# Substitutions in a nanobody against a DUF2853 family protein

The target was a DUF2853 family protein from Bacteroidota: MSKFDEKMSKYESDLKGLGKSAIDATLLKNIAKGLGPSIYLRDASMVSCSDNSELDRVRNNFAVKKLGVPLGDELDAAIKAVCEEYTSRNKLRVVFYYMLAQKLGKSV

The starting nanobody, numbered sequentially along its chain: QLQLVETGGGLVKPGGSLRLSCVVSGFTVNKYIMAWVRQAPGKELEWVSSISPRGREIYYEDSVKGRFTISTDNAKNTLYLQMSSLKPEDTAVYYCARNGGEEGSDFEWHWGQGTQVTVSS

Predicted starting complex, target first:
Amino acid sequence: MSKFDEKMSKYESDLKGLGKSAIDATLLKNIAKGLGPSIYLRDASMVSCSDNSELDRVRNNFAVKKLGVPLGDELDAAIKAVCEEYTSRNKLRVVFYYMLAQKLGKSV
Amino acid sequence: QLQLVETGGGLVKPGGSLRLSCVVSGFTVNKYIMAWVRQAPGKELEWVSSISPRGREIYYEDSVKGRFTISTDNAKNTLYLQMSSLKPEDTAVYYCARNGGEEGSDFEWHWGQGTQVTVSS
Repeated sequence: MSKFDEKMSKYESDLKGLGKSAIDATLLKNIAKGLGPSIYLRDASMVSCSDNSELDRVRNNFAVKKLGVPLGDELDAAIKAVCEEYTSRNKLRVVFYYMLAQKLGKSV
Repeated sequence: QLQLVETGGGLVKPGGSLRLSCVVSGFTVNKYIMAWVRQAPGKELEWVSSISPRGREIYYEDSVKGRFTISTDNAKNTLYLQMSSLKPEDTAVYYCARNGGEEGSDFEWHWGQGTQVTVSS
């Protein structure tokens, strides 16, 4: 099993553990492939909801620049909702981005 | 203007060694996630190795771990891939890549032109 396949299995496992039974495998794979080798680096592969600079990165470098969503209360509410729903201590960036894209009705 | 230029590829026998260099301009190599990517004939791109800013974390694909070493030289603004114990399955075009960073998208990667590595008897 490749390193990528191991990561994909982990992402699917996290989503199933959060009660997501209808996983959009294409979206999940597109996010993982698009992030590239950063998924293999611990700091770059995780999101900390208690770190304002990390949430700024989610807002600017994913939601705005990749999904085309404007900054504002709607985006902030979606990010907060993902932080609350993704209860794992170690929040994987691919899973976080997947959940956020789903809440915003966007694809990658 | 952002540029990444790979050199050091060539023909080498199995068991041999090569050092790939990627001289970058328009940015400081140590401030970005940098990577080596390869594409073998008829295959998809494969991320070979990556290095986080200032070298704090390094990743290697399992098939190259122990044989390849990624590094940077900030004084020369250069990324390296030292390859040893080369095998025919390492034959590919090798690309230097930079993540988009704080000013870009997390999905943005900037590539060089690539350098051919051929491992053959």

All structures here were computed, so every binding effect is a prediction rather than a measurement.

## I58W and W109Y

In the binder, I58 of CDR2 only grazed target L41, while W109 of CDR3 lay against target L35 and P37 and hydrogen-bonded to the L35 backbone. For the I58W/W109Y mutant, predicted binding was on par with the parent sequence's.

W58 found no lasting contact, and Y109 rested on target G36 and P37 in a shifted pose. Contacts gained and lost may have offset each other, and neither substitution was kept.

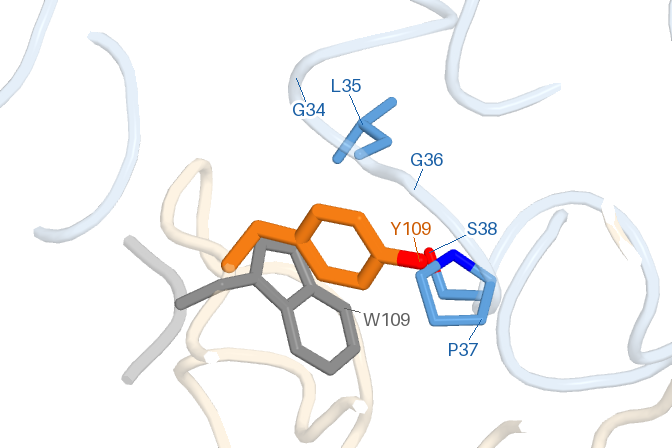
W109Y beside target L35, G36 and P37, with the old side chain gray, the new one orange and target residues blue. The close-ups each come from a single predicted structure, whose polar contacts are dashed; only those that persist from model to model count as bonds in the text.

## S50Y and Y59M

In CDR2, S50 sat against target P37, and Y59 against target K3 and Y40. In the model, S50Y with Y59M rendered the binder far less sticky toward the target.

No reliable binding pose emerged. Crowding at position 50 or loss of the ring at 59 could have been responsible.

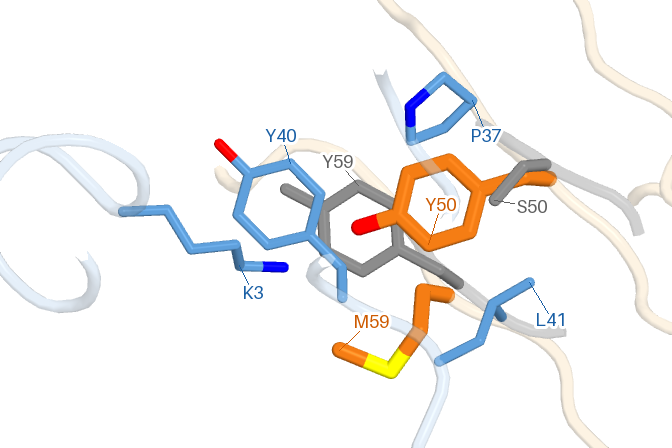
S50Y and Y59M near target K3, P37, Y40 and L41.

## E57D and I58T

Binder E57 touched target L41 and R42 and hydrogen-bonded to the R42 and D43 backbone, close to D43's negative charge; binder I58 skimmed L41. With E57D and I58T engineered in, the target was predicted to find the binder a tighter partner, and this mutant became the parent sequence.

D57 kept the L41 contact and the R42 backbone bond, while T58 stayed peripheral. The shorter acid probably eased repulsion from target D43.

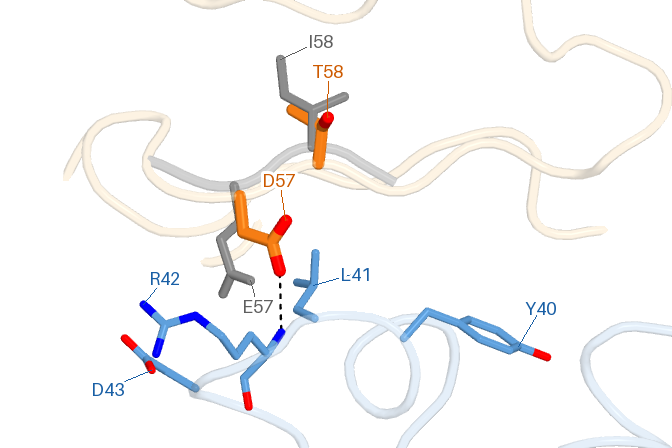
E57D and I58T alongside target L41, R42 and D43.

## D57L

Binder D57 now leaned on target L41 and hydrogen-bonded to the R42 backbone. For the D57L mutant, binding was expected to be far weaker than the parent sequence's.

The complex could not be modelled with confidence. Leucine's side chain cannot hydrogen-bond, which plausibly removed an anchor for CDR2.

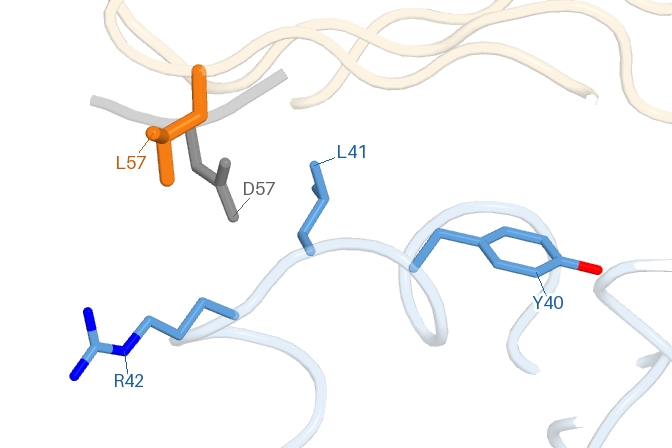
D57L near target Y40, L41 and R42.

## A35Y and W109Y

A35, in CDR1, only just reached target P37, against which binder W109 rested. Together, A35Y and W109Y made the modelled binder far less sticky.

Y35 met target P37 and S38, and Y109 bonded to the target's L35 backbone, but binder D57 and S105 lost their bonds to target R42 and N61. Since W109Y had been tolerated in another pairing, bulk at position 35 was the likelier cause.

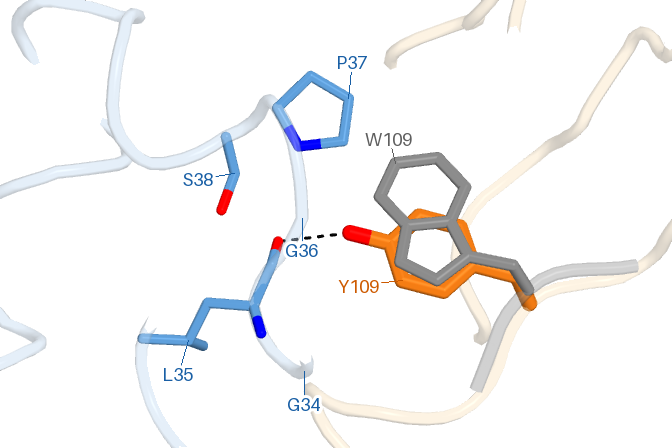
W109Y beside the target stretch from G34 to S38.

## F107M

F107, in CDR3, occupied a largely hydrophobic pocket formed by target I31, G34, L35, F62, K66, Y97 and V108. With F107M, the target gained a tighter predicted partner, and the substitution was carried forward.

M107 kept all those neighbours except Y97, though binder D106 lost its backbone bond to target N61. The contacts did not explain the gain; perhaps flexible methionine fitted the pocket more comfortably than a rigid ring.

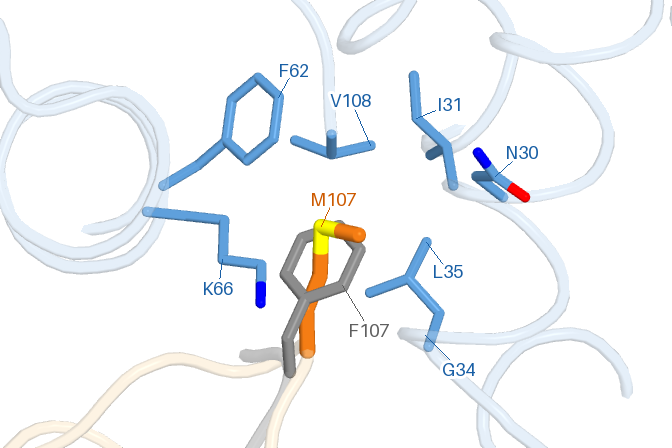
F107M among target I31, G34, L35, F62, K66 and V108.

## D57T and T58I

Binder D57 engaged target L41 and the R42 backbone, whereas T58 hardly reached L41. For the D57T/T58I mutant, computed binding was weaker than the parent sequence's.

T57 touched and hydrogen-bonded to target D43 instead, I58 remained marginal, and binder S50 lost a hydrogen bond to the target's P37 backbone. The new bond apparently did not repay those losses.

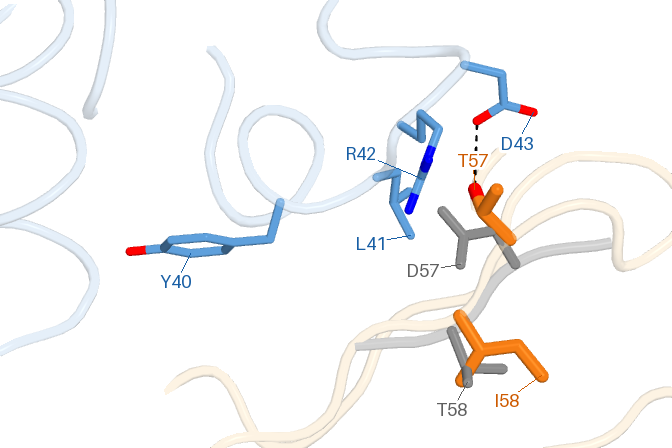
D57T and T58I near target L41, R42 and D43.

## D57P and G104A

Binder D57 held target L41 and R42, while the backbone of G104, in CDR3, hydrogen-bonded to target N61. D57P with G104A was predicted to leave the binder much less sticky.

P57 had no stable partner, A104 merely brushed target N61 and K65, and binder S50 came away from target P37. Both substitutions restrict the backbone, so either could have distorted its loop.

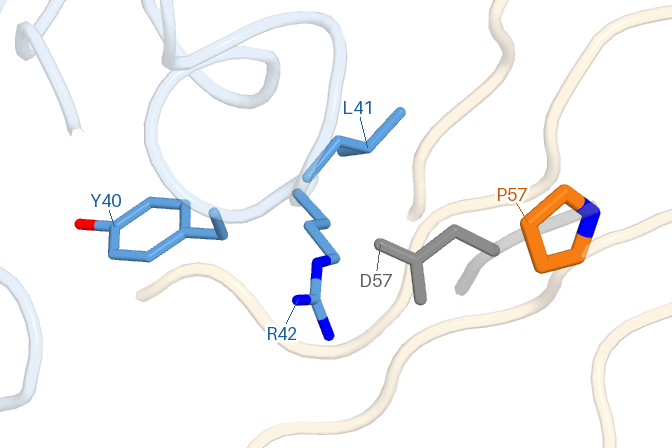
D57P beside target Y40, L41 and R42.

## D57K

This substitution reversed the charge of binder D57, which contacted target L41 and the R42 backbone. With D57K built in, the target was expected to find the binder a far looser partner.

The model settled on no convincing pose. Although target D43 was nearby, lysine was probably too long, and its amine cannot accept a hydrogen bond as a carboxylate does.

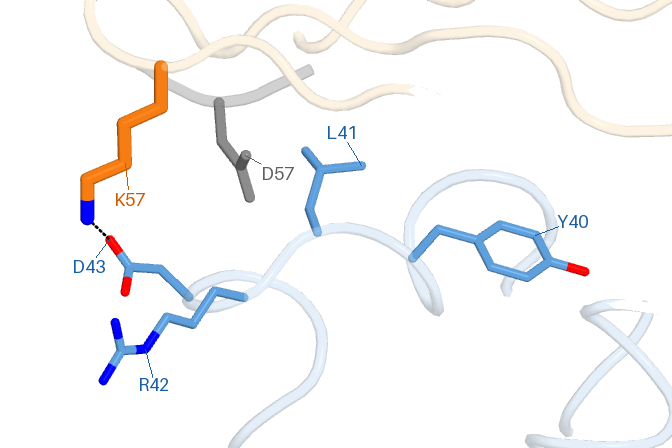
D57K near target L41, R42 and D43.

## S50D and G104L

Binder S50 touched target P37 and hydrogen-bonded to its backbone, and the backbone of binder G104 bonded to target N61. For the S50D/G104L mutant, predicted binding was far weaker than the parent sequence's.

Without a trustworthy pose, the cause stayed uncertain. Aspartate may have put a charge against the P37 carbonyl, or leucine may have disturbed CDR3.

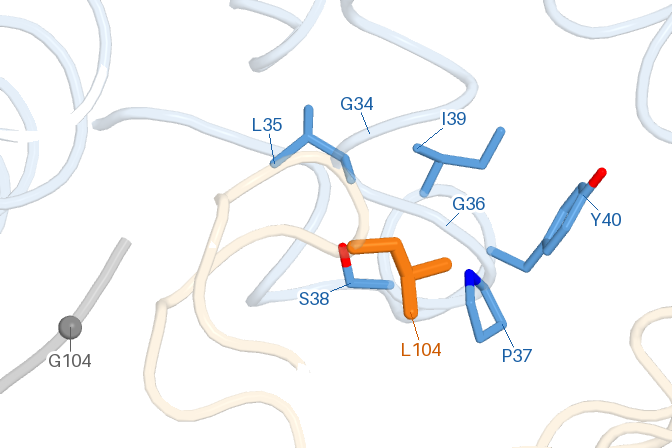
G104L, laid onto the parent sequence's pose, with target residues G34 to Y40.

## D57G

Here binder D57 lost the side chain that met target L41 and the R42 backbone. In the calculation, D57G rendered the binder far less sticky.

G57 made no persistent contact, the pose shifted, and binder G101 lost its backbone bond to target N61. Simply removing the charge near target D43 was evidently no help; the aspartate seemed to position the binder.

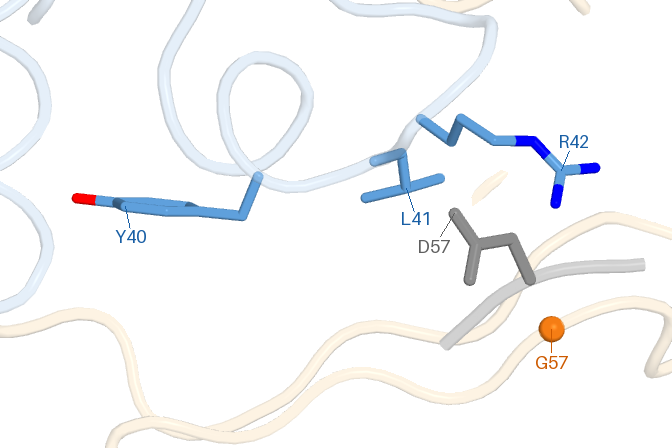
D57G beside target Y40, L41 and R42.

## D57E

Binder D57, on target L41 and the R42 backbone, was returned to the original glutamate. With D57E, the target was predicted to find the binder a looser partner.

E57 preserved both interactions and also lay against R42, so lost contacts were not the explanation. The extra methylene may have added flexibility or brought the charge nearer target D43.

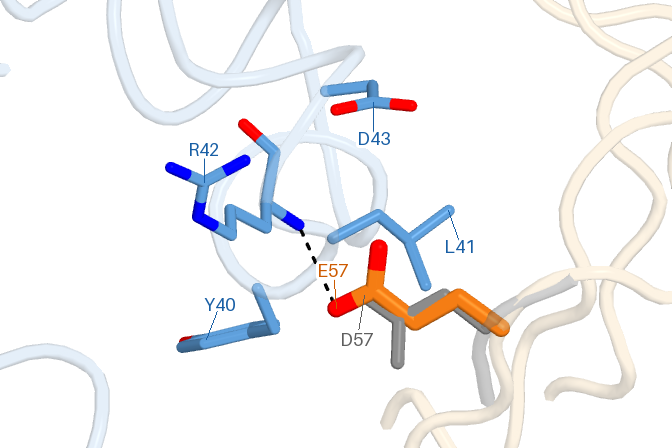
D57E alongside target L41, R42 and D43.

## S50Y

Binder S50, nestled against target P37 and bonded to its backbone, was now changed alone. For the S50Y mutant, binding was expected to be much weaker than the parent sequence's.

Y50 reached target P37, Y40 and L41 but lacked the hydrogen bond. Binder D57 let go of target L41 and R42, and framework W47 of target G36, suggesting that the ring wedged its neighbours away.

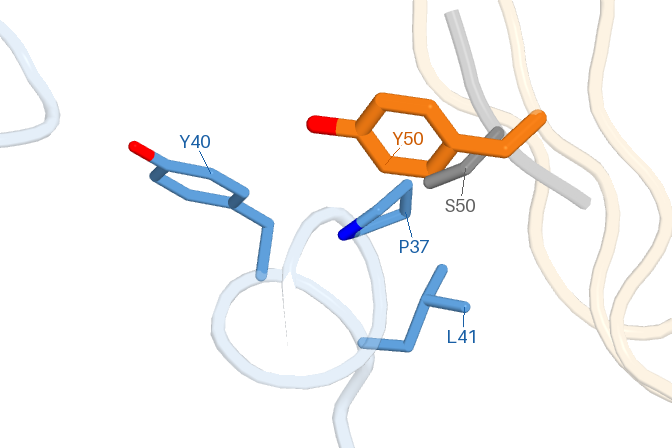
S50Y near target P37, Y40 and L41.

## S50F

Phenylalanine next replaced binder S50, removing the hydroxyl beside the backbone of target P37. S50F made the modelled binder far less sticky toward the target.

F50 contacted target P37, Y40 and L41, while binder W47 lost target G36, and binder G101 and E102 lost their backbone bonds to target N61. Either aromatic ring appeared too large for this site.

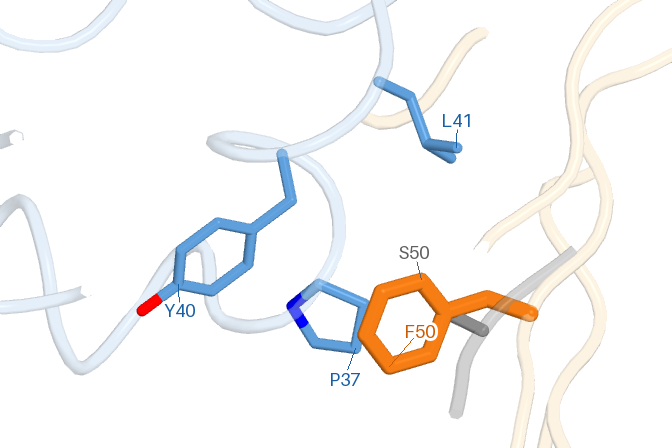
S50F near target P37, Y40 and L41.

## N99Q and G104E

In CDR3, N99 made only glancing contact with target L35, and G104 bonded through its backbone to target N61. With N99Q and G104E engineered in, the binder was a tighter predicted partner, and both joined the parent sequence.

Q99 hydrogen-bonded to target S38, and E104 kept the N61 bond. Binder I33 gained contact with target S38, and binder S105 with target K66, while binder D106 recovered its backbone bond to N61. Glutamine's longer reach may have helped, but neither substitution was tested alone.

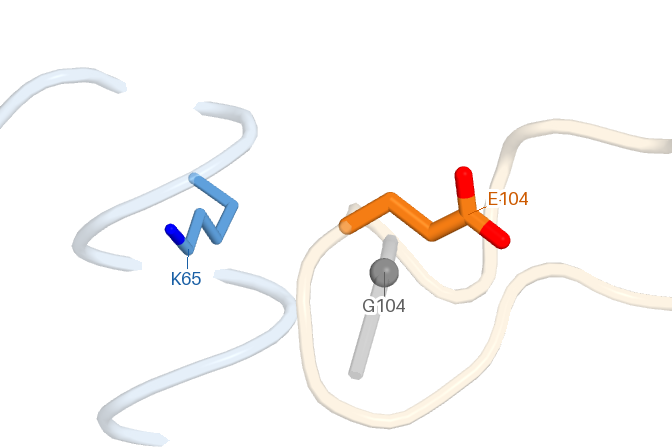
G104E beside target K65.

## S50Q and Y59H

Binder S50 bonded to the backbone of target P37, and binder Y59 covered P37 and Y40. For the S50Q/Y59H mutant, modelled binding was weaker than the parent sequence's.

Q50 touched target P37 and L41 without the hydrogen bond, and H59 retained only Y40. Binder I33 and W47 lost target S38 and G36, respectively, so the fit around P37 had probably loosened.

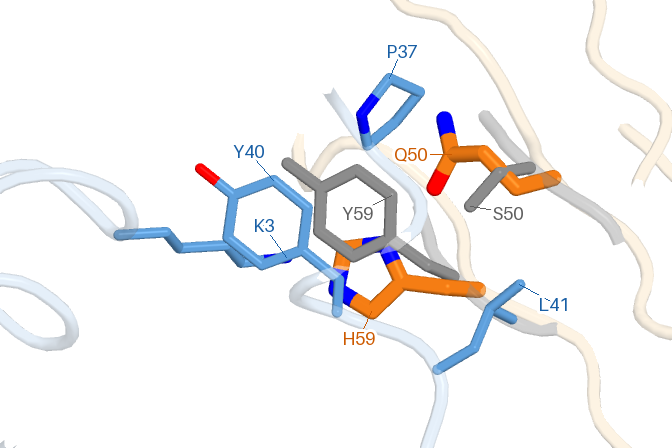
S50Q and Y59H near target K3, P37, Y40 and L41.

## S50R

A long, charged side chain took the place of binder S50, against target P37 and its backbone. S50R was predicted to render the binder far less sticky.

No dependable pose was found. Arginine presumably could not be accommodated in a space suited to serine.

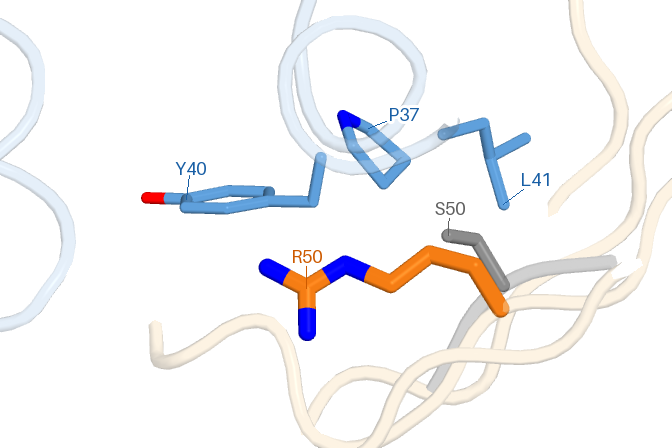
S50R beside target P37, Y40 and L41.

## T58I

Binder T58, at the fringe of target L41, was returned to isoleucine. With T58I, the target was expected to find the binder an essentially unchanged partner, and the parent sequence kept threonine.

I58 was equally peripheral, though binder I33 lost its contact with target S38. Taken with the cost of D57E, this pointed to E57D as the source of the earlier E57D/I58T gain.

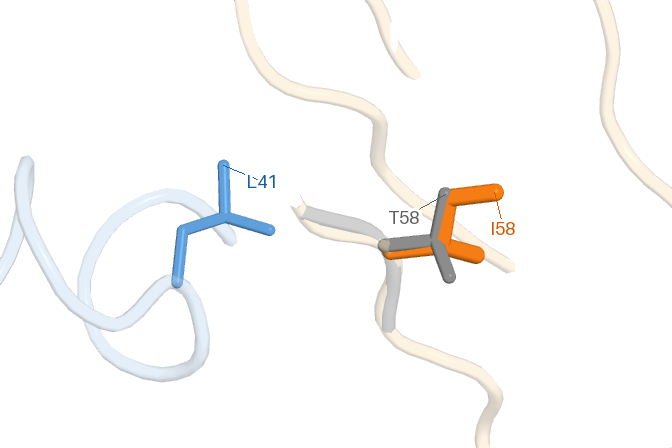
T58I beside target L41.

## E57D, I58T, N99Q, G104E and F107M together

The best design carried these substitutions, had a confidently modelled interface and was predicted to bind far better than the starting nanobody: QLQLVETGGGLVKPGGSLRLSCVVSGFTVNKYIMAWVRQAPGKELEWVSSISPRGRDTYYEDSVKGRFTISTDNAKNTLYLQMSSLKPEDTAVYYCARQGGEEESDMEWHWGQGTQVTVSS

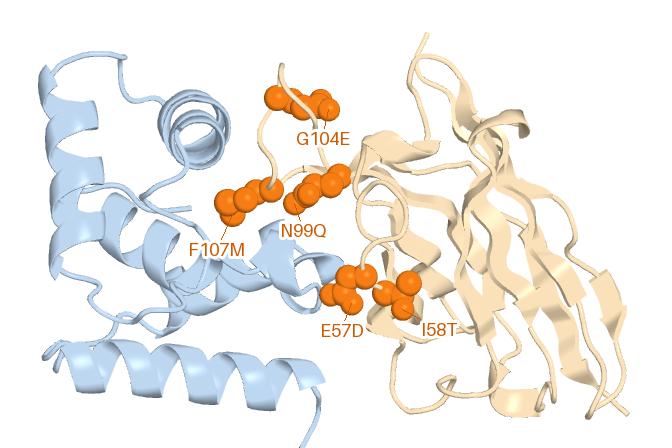
The whole final complex, with the target pale blue, the binder pale orange and the side chains that differ from the start as orange spheres.

In CDR3, the predictions favored methionine over phenylalanine at 107, in the hydrophobic pocket around target I31, L35 and F62. The backbone of binder G101, E102, E104 and D106 hydrogen-bonded to target N61, and D106 also bonded to target Y97. Binder Q99, reaching target S38, and E104 were favored as a pair.

Around target G36 to L41, the best model placed binder I33 and the aromatic W47, Y59 and W109, while binder D62 formed a salt bridge with target K3; none of these was varied alone. The clearest preferences lay in CDR2: a small hydrogen-bonding serine at 50 against target P37, and a short aspartate at 57 against the target's R42 backbone. Position 58 mattered little.

The predictions argued against larger side chains at binder position 50, probably also at 35, and against lengthening, removing or reversing the acid at 57 or making it hydrophobic. They favored a close fit that preserved hydrogen bonds to the target's backbone over extra contact gained through bulk.